# Mutating an antibody Fv against a streptococcal SnoaL-like protein

The target was a SnoaL-like domain-containing protein from Streptococcus.

Target sequence: MTILEHYFYLSDLAVTDKRSLQKLCCLFKDDAIIEANDGHRYSGRREIDSFFTEFFSRNAETRHLYDIRELSDTVQQANWGVVCRRKNGAYIALTGTDIAEVEDGKISHLTITSNN

Starting Fv, numbered sequentially along each chain: VH: QVQLQESGPGLVKPSETLSLTCTVSGGSSSVHSVSWVRQPPGKGLEWIGYIRYSGSKYYNPSLKSRLTISVDMSKSQFSLTLSSATAADTAVYYCARVDLRRRVFGFAYWGQGTLVTVSS VL: DIVMTQSPLSLPVTPGEPASISCRSSQSLQGSKDIYMLAWYLQKPGQSPQLLIYLGSNRLSGVPDRFSGSGSGTDFTLKISRVEAEDVGVYYCMQLLKRPPTFGQGTRLEIK

The two are predicted to dock like this:
């Protein structure tokens, strides 16, 4: 299972399971960077933990589909789609692309591009 | 547009340390990494190493023992030092970057290059 | 390291005629299905290299359509359908599949 496969698997579980949220955050290096679709950067352990905690706090359930490509020994790409049921009952569907740079078996940089 | 500009001393004596900076301008939070590439006069291109915005780095094994690459994010400056310089280190030095957000998997941006000569 | 070998090393061309440059790698440059981590650059006299083609066949925005890249596995080709005077310079292929990225030795394109 590639690191991005683990990422998406844990992302669906992390909505309701704090152990899965912790495991998801541990896929990242302590000094990793997440660059969100709007260009905001979340740098380091604390900001990455907050990023995922905030994202999952809005949802009651998520389900991802994805296609992962290993581009090089350090770069992976995922094309994904997700359906989210928000806590307010709304359903949201999103698609996008993640580019992950991997070092020492962990994500060192994640670039998230959303189509909406 | 993102612009890259190298600067350095031009002349370095053998056994001394070669030091260069690459200043990135016109960029935003989308700057992910900078690579260093060198070209001896009349010869081909050699990739030296890169550093990511996070500080994570990788050096070409051929230069690893002498090479240091660093970043100062407050100045948008990337630095390279190469210790124990020899005549073989005489080259034009470039900084270059890939645009991963646009998914351009090649060096889409290059500086103008700066010549460093290692000579007595 | 992946070794990149170009041929020819020198390529004199009459303006208006086609040109073809070969690049071979010591191992497959395939990352995922139909994805090849291979780029082509042109270095015009006195200038920095400029990216022409990435992923084997993707032309960078702004590059004239007379430039095309093709190939798979270990064998790649850059073609110029009709050479113009501004195409003079040294062409390099580069692999980005495995660190360290490596370049071919270059092909010098000249006008006859």
């Amino acid at each position: 299972m590639t690191i991005l496969e683990h990422y998406f698997y844990l992302s669906d579980l992390a909505v309701t399971d704090k152990r899965s949220l912790q495991k998801l955050c541990c896929l990242f290096k302590d000094d990793a960077i997440i660059e969100a679709n709007d260009g905001h950067r979340y740098s380091g352990r604390r900001e990455i933990d907050s990023f995922f905690t905030e994202f999952f706090s809005r949802n009651a359930e998520t389900r991802h589909l994805y296609d992962i490509r290993e581009l090089s020994d350090t770069v992976q790409q995922a094309n994904w789609g997700v359906v989210c049921r928000r806590k307010n009952g709304a359903y949201i569907a999103l698609t996008g692309t993640d580019i992950a740079e991997v070092e020492d078996g962990k994500i060192s940089h994640l670039t998230i591009t959303s189509n909406n | 547009q993102v612009q890259l500009q190298e600067s350095g001393p031009g002349l370095v004596k053998p056994s001394e340390t070669l030091s260069l900076t690459c200043t990135v301008s016109g960029g935003s939070s989308s700057v992910h990494s900078v690579s260093w590439v060198r070209q001896p006069p009349g010869k081909g291109l050699e990739w030296i190493g890169y550093i990511r915005y996070s500080g994570s780095k990788y050096y070409n094994p051929s230069l690893k023992s002498r090479l240091t690459i660093s970043v100062d994010m407050s100045k948008s400056q990337f630095s390279l030092t190469l210790s124990s310089a020899t005549a073989a280190d005489t080259a034009v030095y470039y900084c270059a970057r890939v645009d991963l957000r646009r998914r351009v998997f090649g060096f889409a941006y290059w500086g103008q290059g700066t010549l460093v000569t290692v000579s007595s | 390291d992946i070794v990149m070998t170009q041929s020819p090393l020198s390529l004199p061309v009459t303006p208006g005629e086609p040109a073809s440059i070969s690049c071979r790698s010591s191992q497959s440059l395939q990352g995922s299905k139909d994805i090849y981590m291979l780029a082509w650059y042109l270095q015009k006299p006195g200038q920095s290299p400029q990216l022409l083609i990435y992923l084997g066949s993707n032309r960078l925005s702004g590059v004239p359509d007379r430039f095309s890249g093709s190939g798979s596995g270990t064998d790649f080709t850059l073609k110029i359908s009709r050479v113009e005077a501004e195409d003079v310079g040294v062409y390099y292929c580069m692999q980005l599949l495995k660190r360290p990225p490596t370049f071919g030795q270059g092909t010098r394109l000249e006008i006859k």

All structures and binding effects described here came from computational prediction, not from laboratory experiments.

## The VH loops

The first candidate carried VH Y53R in CDR-H2, and predicted binding was essentially unchanged. The tyrosine had rested against target I33 and R41, hydrogen bonding to the latter. Arginine still touched both but lost the bond and put like charges close together, apparently at little cost. The starting design remained the baseline.

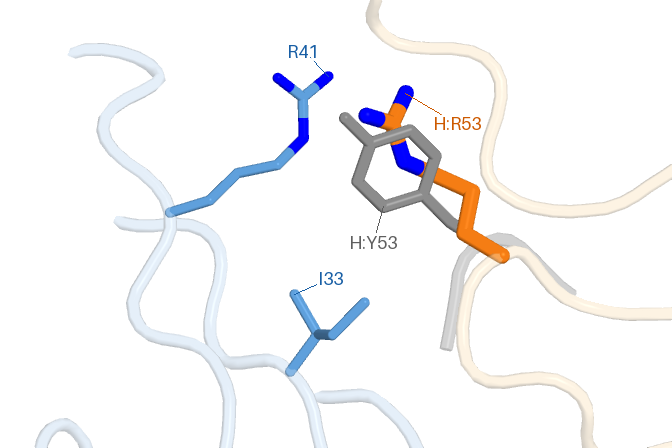
VH Y53R beside target I33 and R41, with the old side chain gray, the new one orange and the target blue. Each close-up shows one of several predicted models, with close polar atoms joined by dashes; the discussion ignores those that don't recur across predictions.

With VH S29R, S54R, L100V and R101N together, the Fv was predicted to bind far worse. No reliable pose emerged, so only the old contacts offered clues. VH R101 in CDR-H3 had formed a salt bridge with target E35 and hydrogen bonds to T113 and the backbone of A36 and I112. A short, neutral asparagine could hardly reproduce that network, though the other mutations may also have contributed.

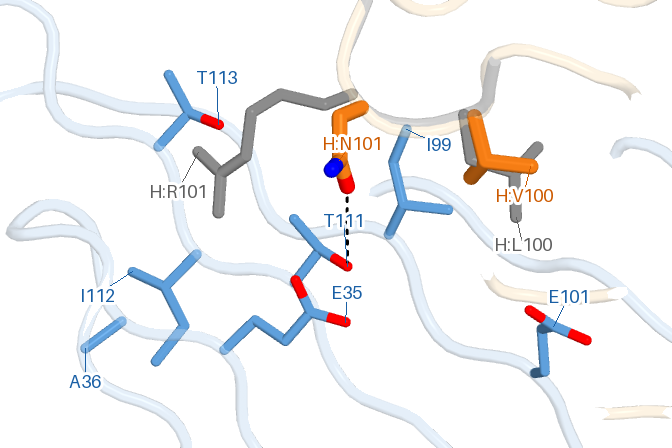
VH R101N and L100V with target E35, A36, I99, E101 and T111 to T113.

Next came VH R52Y, Y53D and R101W, which sharply reduced predicted binding and again left the pose uncertain. VH R52 had paired with target E101 and E103, so this candidate removed arginines from both acidic sites and added a negative charge. Tryptophan was probably a poor substitute in the polar surroundings of VH R101.

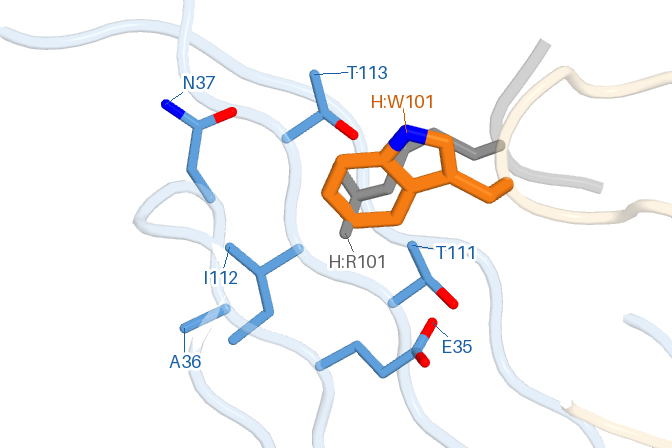
VH R101W with target E35 to N37 and T111 to T113.

## CDR-H1, CDR-H2 and the VL contact

Combining VH S29Q and S54Q with VL L97Y left predicted binding about the same. VH Q29 lost the serine's hydrogen bond to the target G39 backbone, while VH Q54 found one to target S43. In CDR-L3, VL Y97 kept the backbone-to-backbone bond with target D73 and added contact with L71 and S72. These changes may have balanced out, and none was kept.

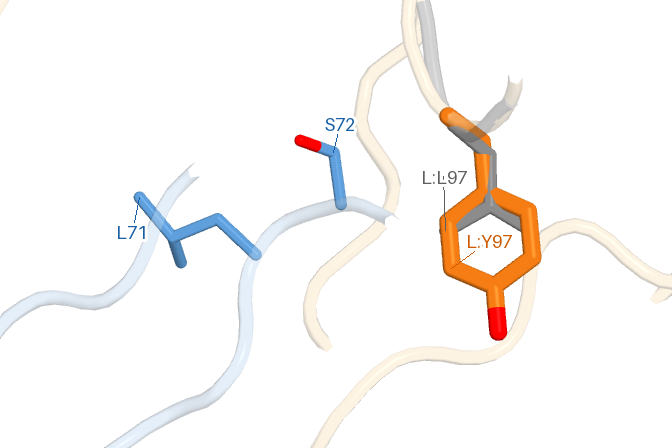
VL L97Y next to target L71 and S72.

VH H32T, in CDR-H1, made no appreciable difference to predicted binding. Histidine had hydrogen bonded to target E35 and H109 and touched T111, whereas the smaller threonine only leaned on H109. Those bonds seemed dispensable here, but the baseline kept its histidine.

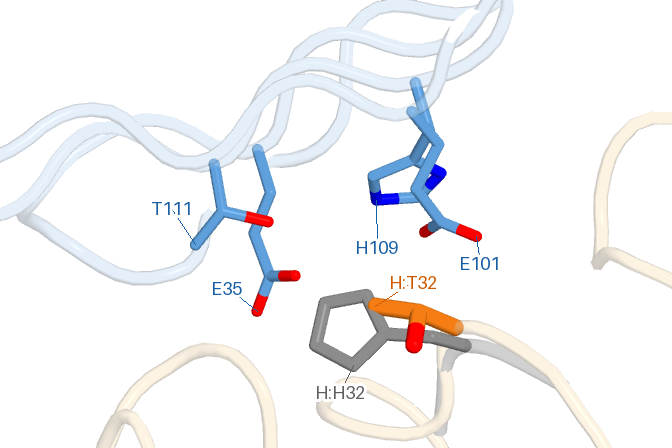
VH H32T among target E35, E101, H109 and T111.

The single mutation VH R52H was predicted to bind better. It gave up the salt bridges to target E101 and E103 for contact with I33 and a hydrogen bond to H109. Nearby, VH Y50 switched its hydrogen bond from target E103 to E101, and VH H32 gained contact with I33 and R41. A compact ring may have fitted these strands better than a long arginine, despite the lost charge pairing. This became the baseline.

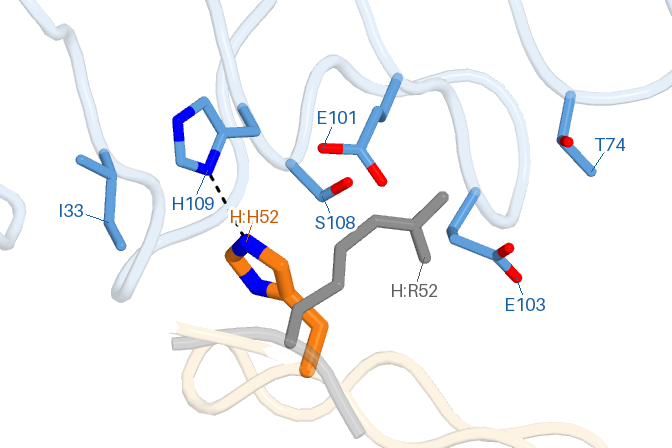
VH R52H with target I33, T74, E101, E103, S108 and H109.

## The VL loops along target R69 to T74

Predicted binding fell steeply when VH Y53F was joined by VL G31H, M37T and L97Y. VH F53 still met target I33, VL Y97 held the backbone bond to D73, and VL H31 gained a hydrogen bond to E70. VL T37 traded methionine's nonpolar contact with target L71 for a bond to its backbone. Losing that cover may have hurt, but the contacts did not clearly explain the drop.

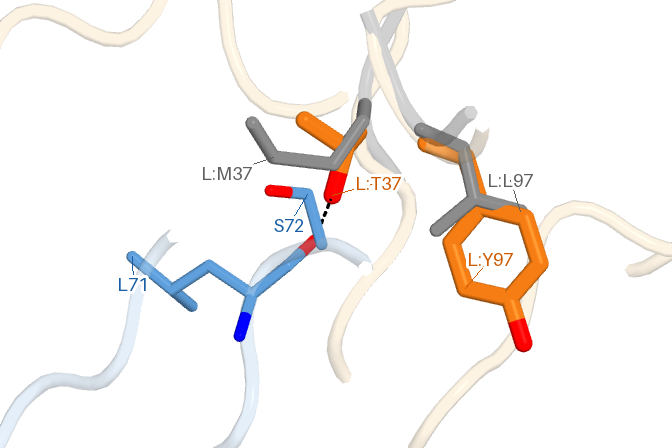
VL L97Y and M37T near target L71 and S72.

A candidate with VH S29G, VL G31F and VL R99E was predicted to bind much worse, and had no dependable pose. VL R99 in CDR-L3 had formed a salt bridge with target E103 and a backbone bond to D73, so glutamate plausibly brought repulsion. Phenylalanine may also have crowded the CDR-L1 spot where glycine had only grazed target E70 and L71.

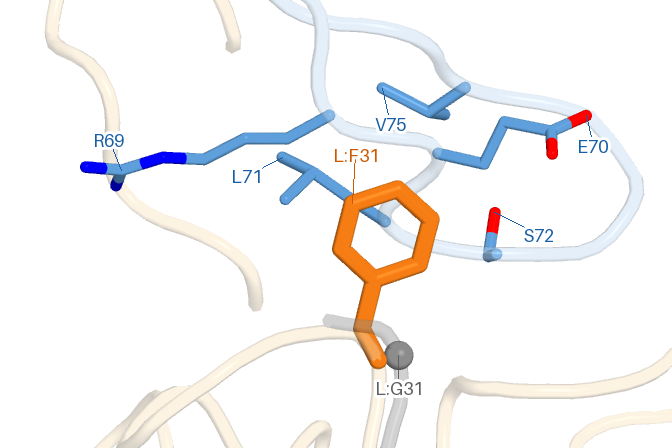
VL G31F overlaid on the baseline's pose, with target R69 to S72 and V75.

## CDR-H3 against the target's strands

VH L100Y, VH R103Q and VL G31V together improved predicted binding. VH Y100 retained leucine's contacts with target I99 and E101 and reached V75 as well. VH Q103 stayed against target T97 and I99 while adding a hydrogen bond to Q77, and VL V31 settled against R69 and L71. Fuller coverage of nonpolar surface was a likely reason, though no mutation could be credited individually. All three entered the baseline.

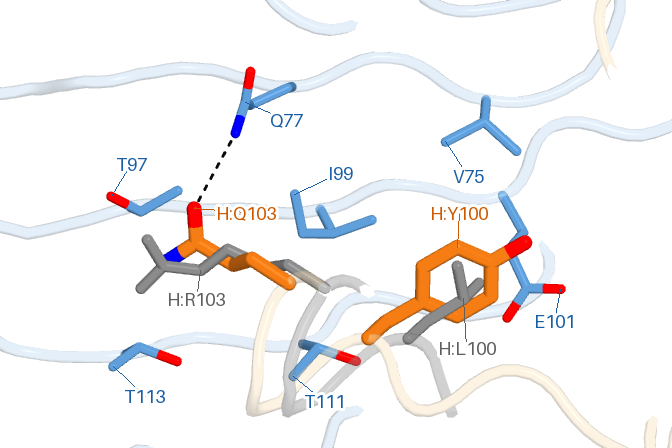
VH R103Q and L100Y with target V75, Q77, T97, I99, E101, T111 and T113.

The set of VH S30N, S56G and F105V plus VL S32D was predicted to bind worse. VH N30 gained a hydrogen bond to target R41, and VL D32 a salt bridge with R69. However, VH G56 no longer touched target E103, and VH V105 reached only L71 where phenylalanine had also covered I99. The new polar contacts apparently did not make up for the lost packing.

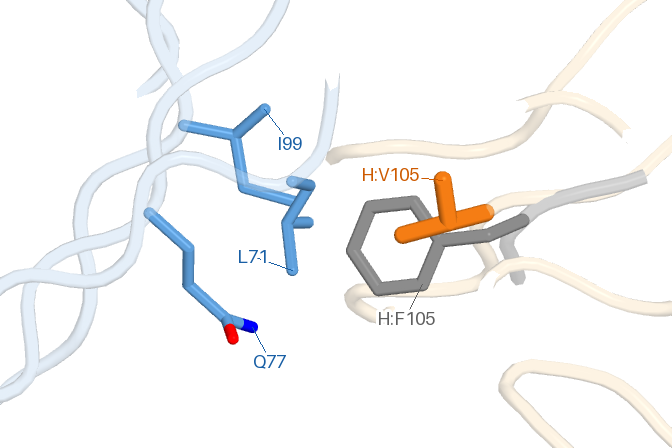
VH F105V with target L71, Q77 and I99.

## CDR-L3 and the neighboring VH loops

For VH Y50M with VL L97Q and R99K, predicted binding was greatly reduced. Methionine could not replace the tyrosine's hydrogen bond to target E101. VL Q97 lost the backbone bond to target D73, and VL K99 bonded to T74 but held neither D73 nor E103. Since glutamine has the same backbone groups as leucine, the loop had probably shifted. Keeping a positive charge was not enough in this combination.

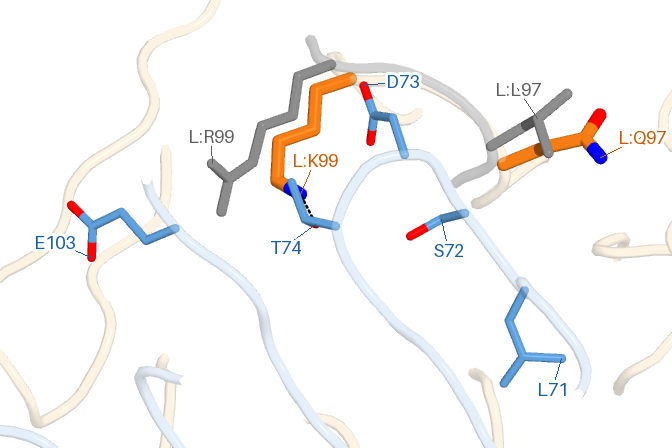
VL R99K and L97Q with target L71 to T74 and E103.

Another candidate combined VH S54F and R101A with VL L96I and R99T, and was predicted to bind far worse. Its pose could not be placed with confidence. Alanine could not supply the side-chain bonds VH R101 had made around target A36 and I112, nor could threonine replace the VL R99 salt bridge with E103. Either loss might have mattered, as might the added bulk beside target D31.

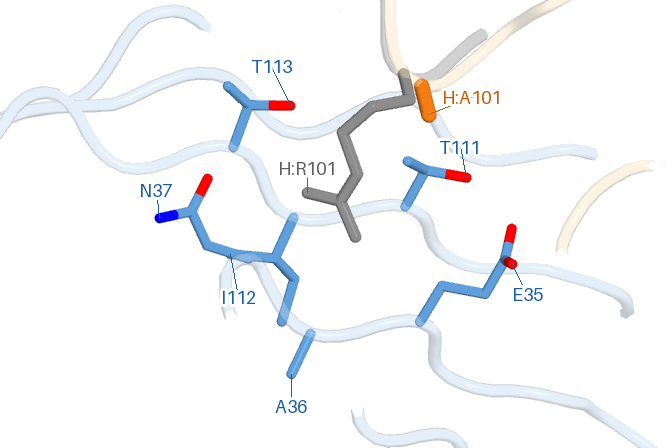
VH R101A with target E35 to N37 and T111 to T113.

With VH Y53V, F105Y and F107L alongside VL L97R, predicted binding improved. VL R97 kept the backbone bond to target D73 and added bonds to the backbone of E70 and L71, while VL R99 gained a salt bridge with D73. VH Y105 still covered target L71 and I99, and its hydroxyl allowed it to take over the Q77 bond from VH Q103. VH V53 maintained contact with target I33, and VH 107 made no lasting contact before or after. Adding hydrogen bonds while preserving this packing may explain the gain, and all four mutations joined the baseline.

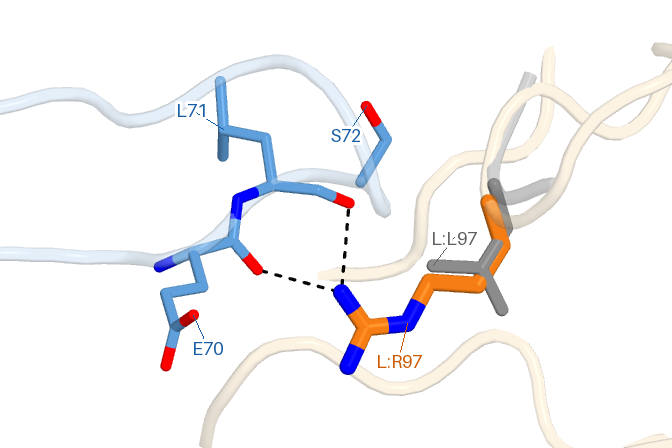
VL L97R alongside target E70, L71 and S72.

## CDR-H2 and CDR-L1 on opposite flanks

Predicted binding dropped sharply with VH S54Y, S56L and Y105N plus VL R97L, and no trustworthy pose was found. The VH serines had sat against target D31, S108 and E103, where larger residues may not have fitted. The candidate also removed the VH Y105 ring from target L71 and I99, along with the arginine at VL 97, so the cause could not be isolated.

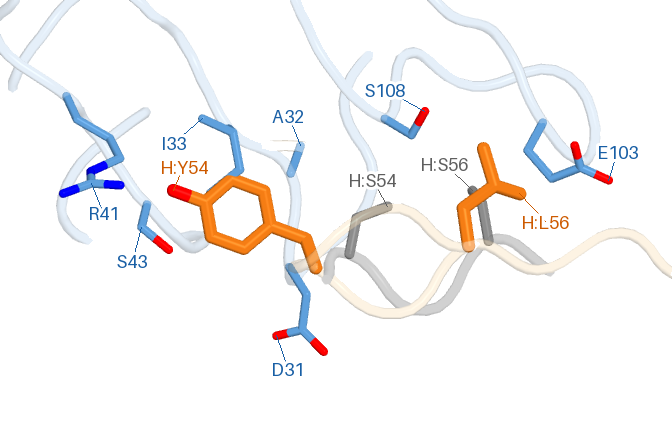
VH S54Y and S56L overlaid on the baseline's pose, with target D31 to I33, R41, S43, E103 and S108.

On its own, VL V31Q was predicted to bind far worse, leaving the pose unresolved. Valine had nestled against target R69 and L71, and glutamine was longer and more polar. Because glycine had been tolerated, while histidine and phenylalanine appeared only in much poorer candidates, limited room was a reasonable inference. Valine stayed.

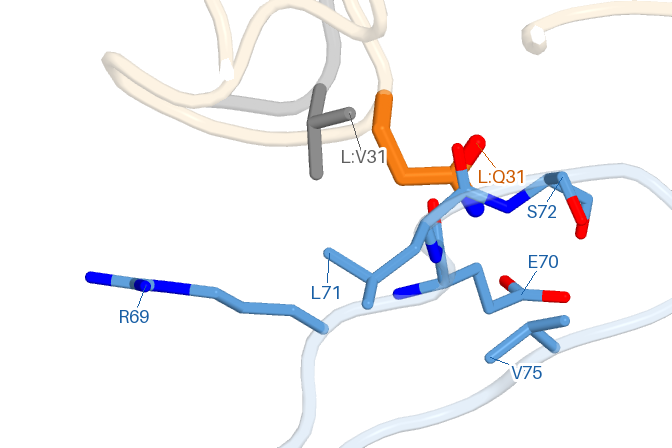
VL V31Q overlaid on the baseline's pose, with target R69 to S72 and V75.

## The whole interface

The best design carried VH R52H, Y53V, L100Y, R103Q, F105Y and F107L, with VL G31V and L97R. It was predicted to bind far better than the starting Fv, with a confidently modeled interface.

Final sequence: VH: QVQLQESGPGLVKPSETLSLTCTVSGGSSSVHSVSWVRQPPGKGLEWIGYIHVSGSKYYNPSLKSRLTISVDMSKSQFSLTLSSATAADTAVYYCARVDYRRQVYGLAYWGQGTLVTVSS VL: DIVMTQSPLSLPVTPGEPASISCRSSQSLQVSKDIYMLAWYLQKPGQSPQLLIYLGSNRLSGVPDRFSGSGSGTDFTLKISRVEAEDVGVYYCMQLRKRPPTFGQGTRLEIK

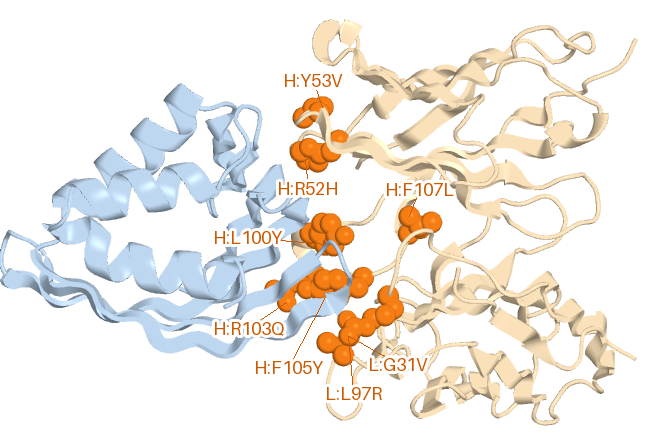
The final complex, with the target pale blue, the binder pale orange and side chains that differ from the start as orange spheres.

The predictions favored covering the target's nonpolar L71, V75 and I99 with tyrosines at VH 100 and 105, methionine at VL 37 and a compact valine at VL 31. They also favored arginines at VH 101 and VL 97 to bond with exposed target backbone, and at VL 99 to pair with D73 and E103. Every candidate that replaced VH R101 or VL R99 was predicted to bind far worse, though neither was mutated alone.

The clearest individual preferences were histidine over arginine at VH 52, facing target H109, and valine over glutamine at VL 31. VH 53 was more forgiving, with varied side chains maintaining contact with target I33. The predictions argued against long or bulky residues at VL 31 and, less directly, against an acid at VL 99, a smaller side chain at VH 105, or giving up nonpolar packing for an extra polar contact.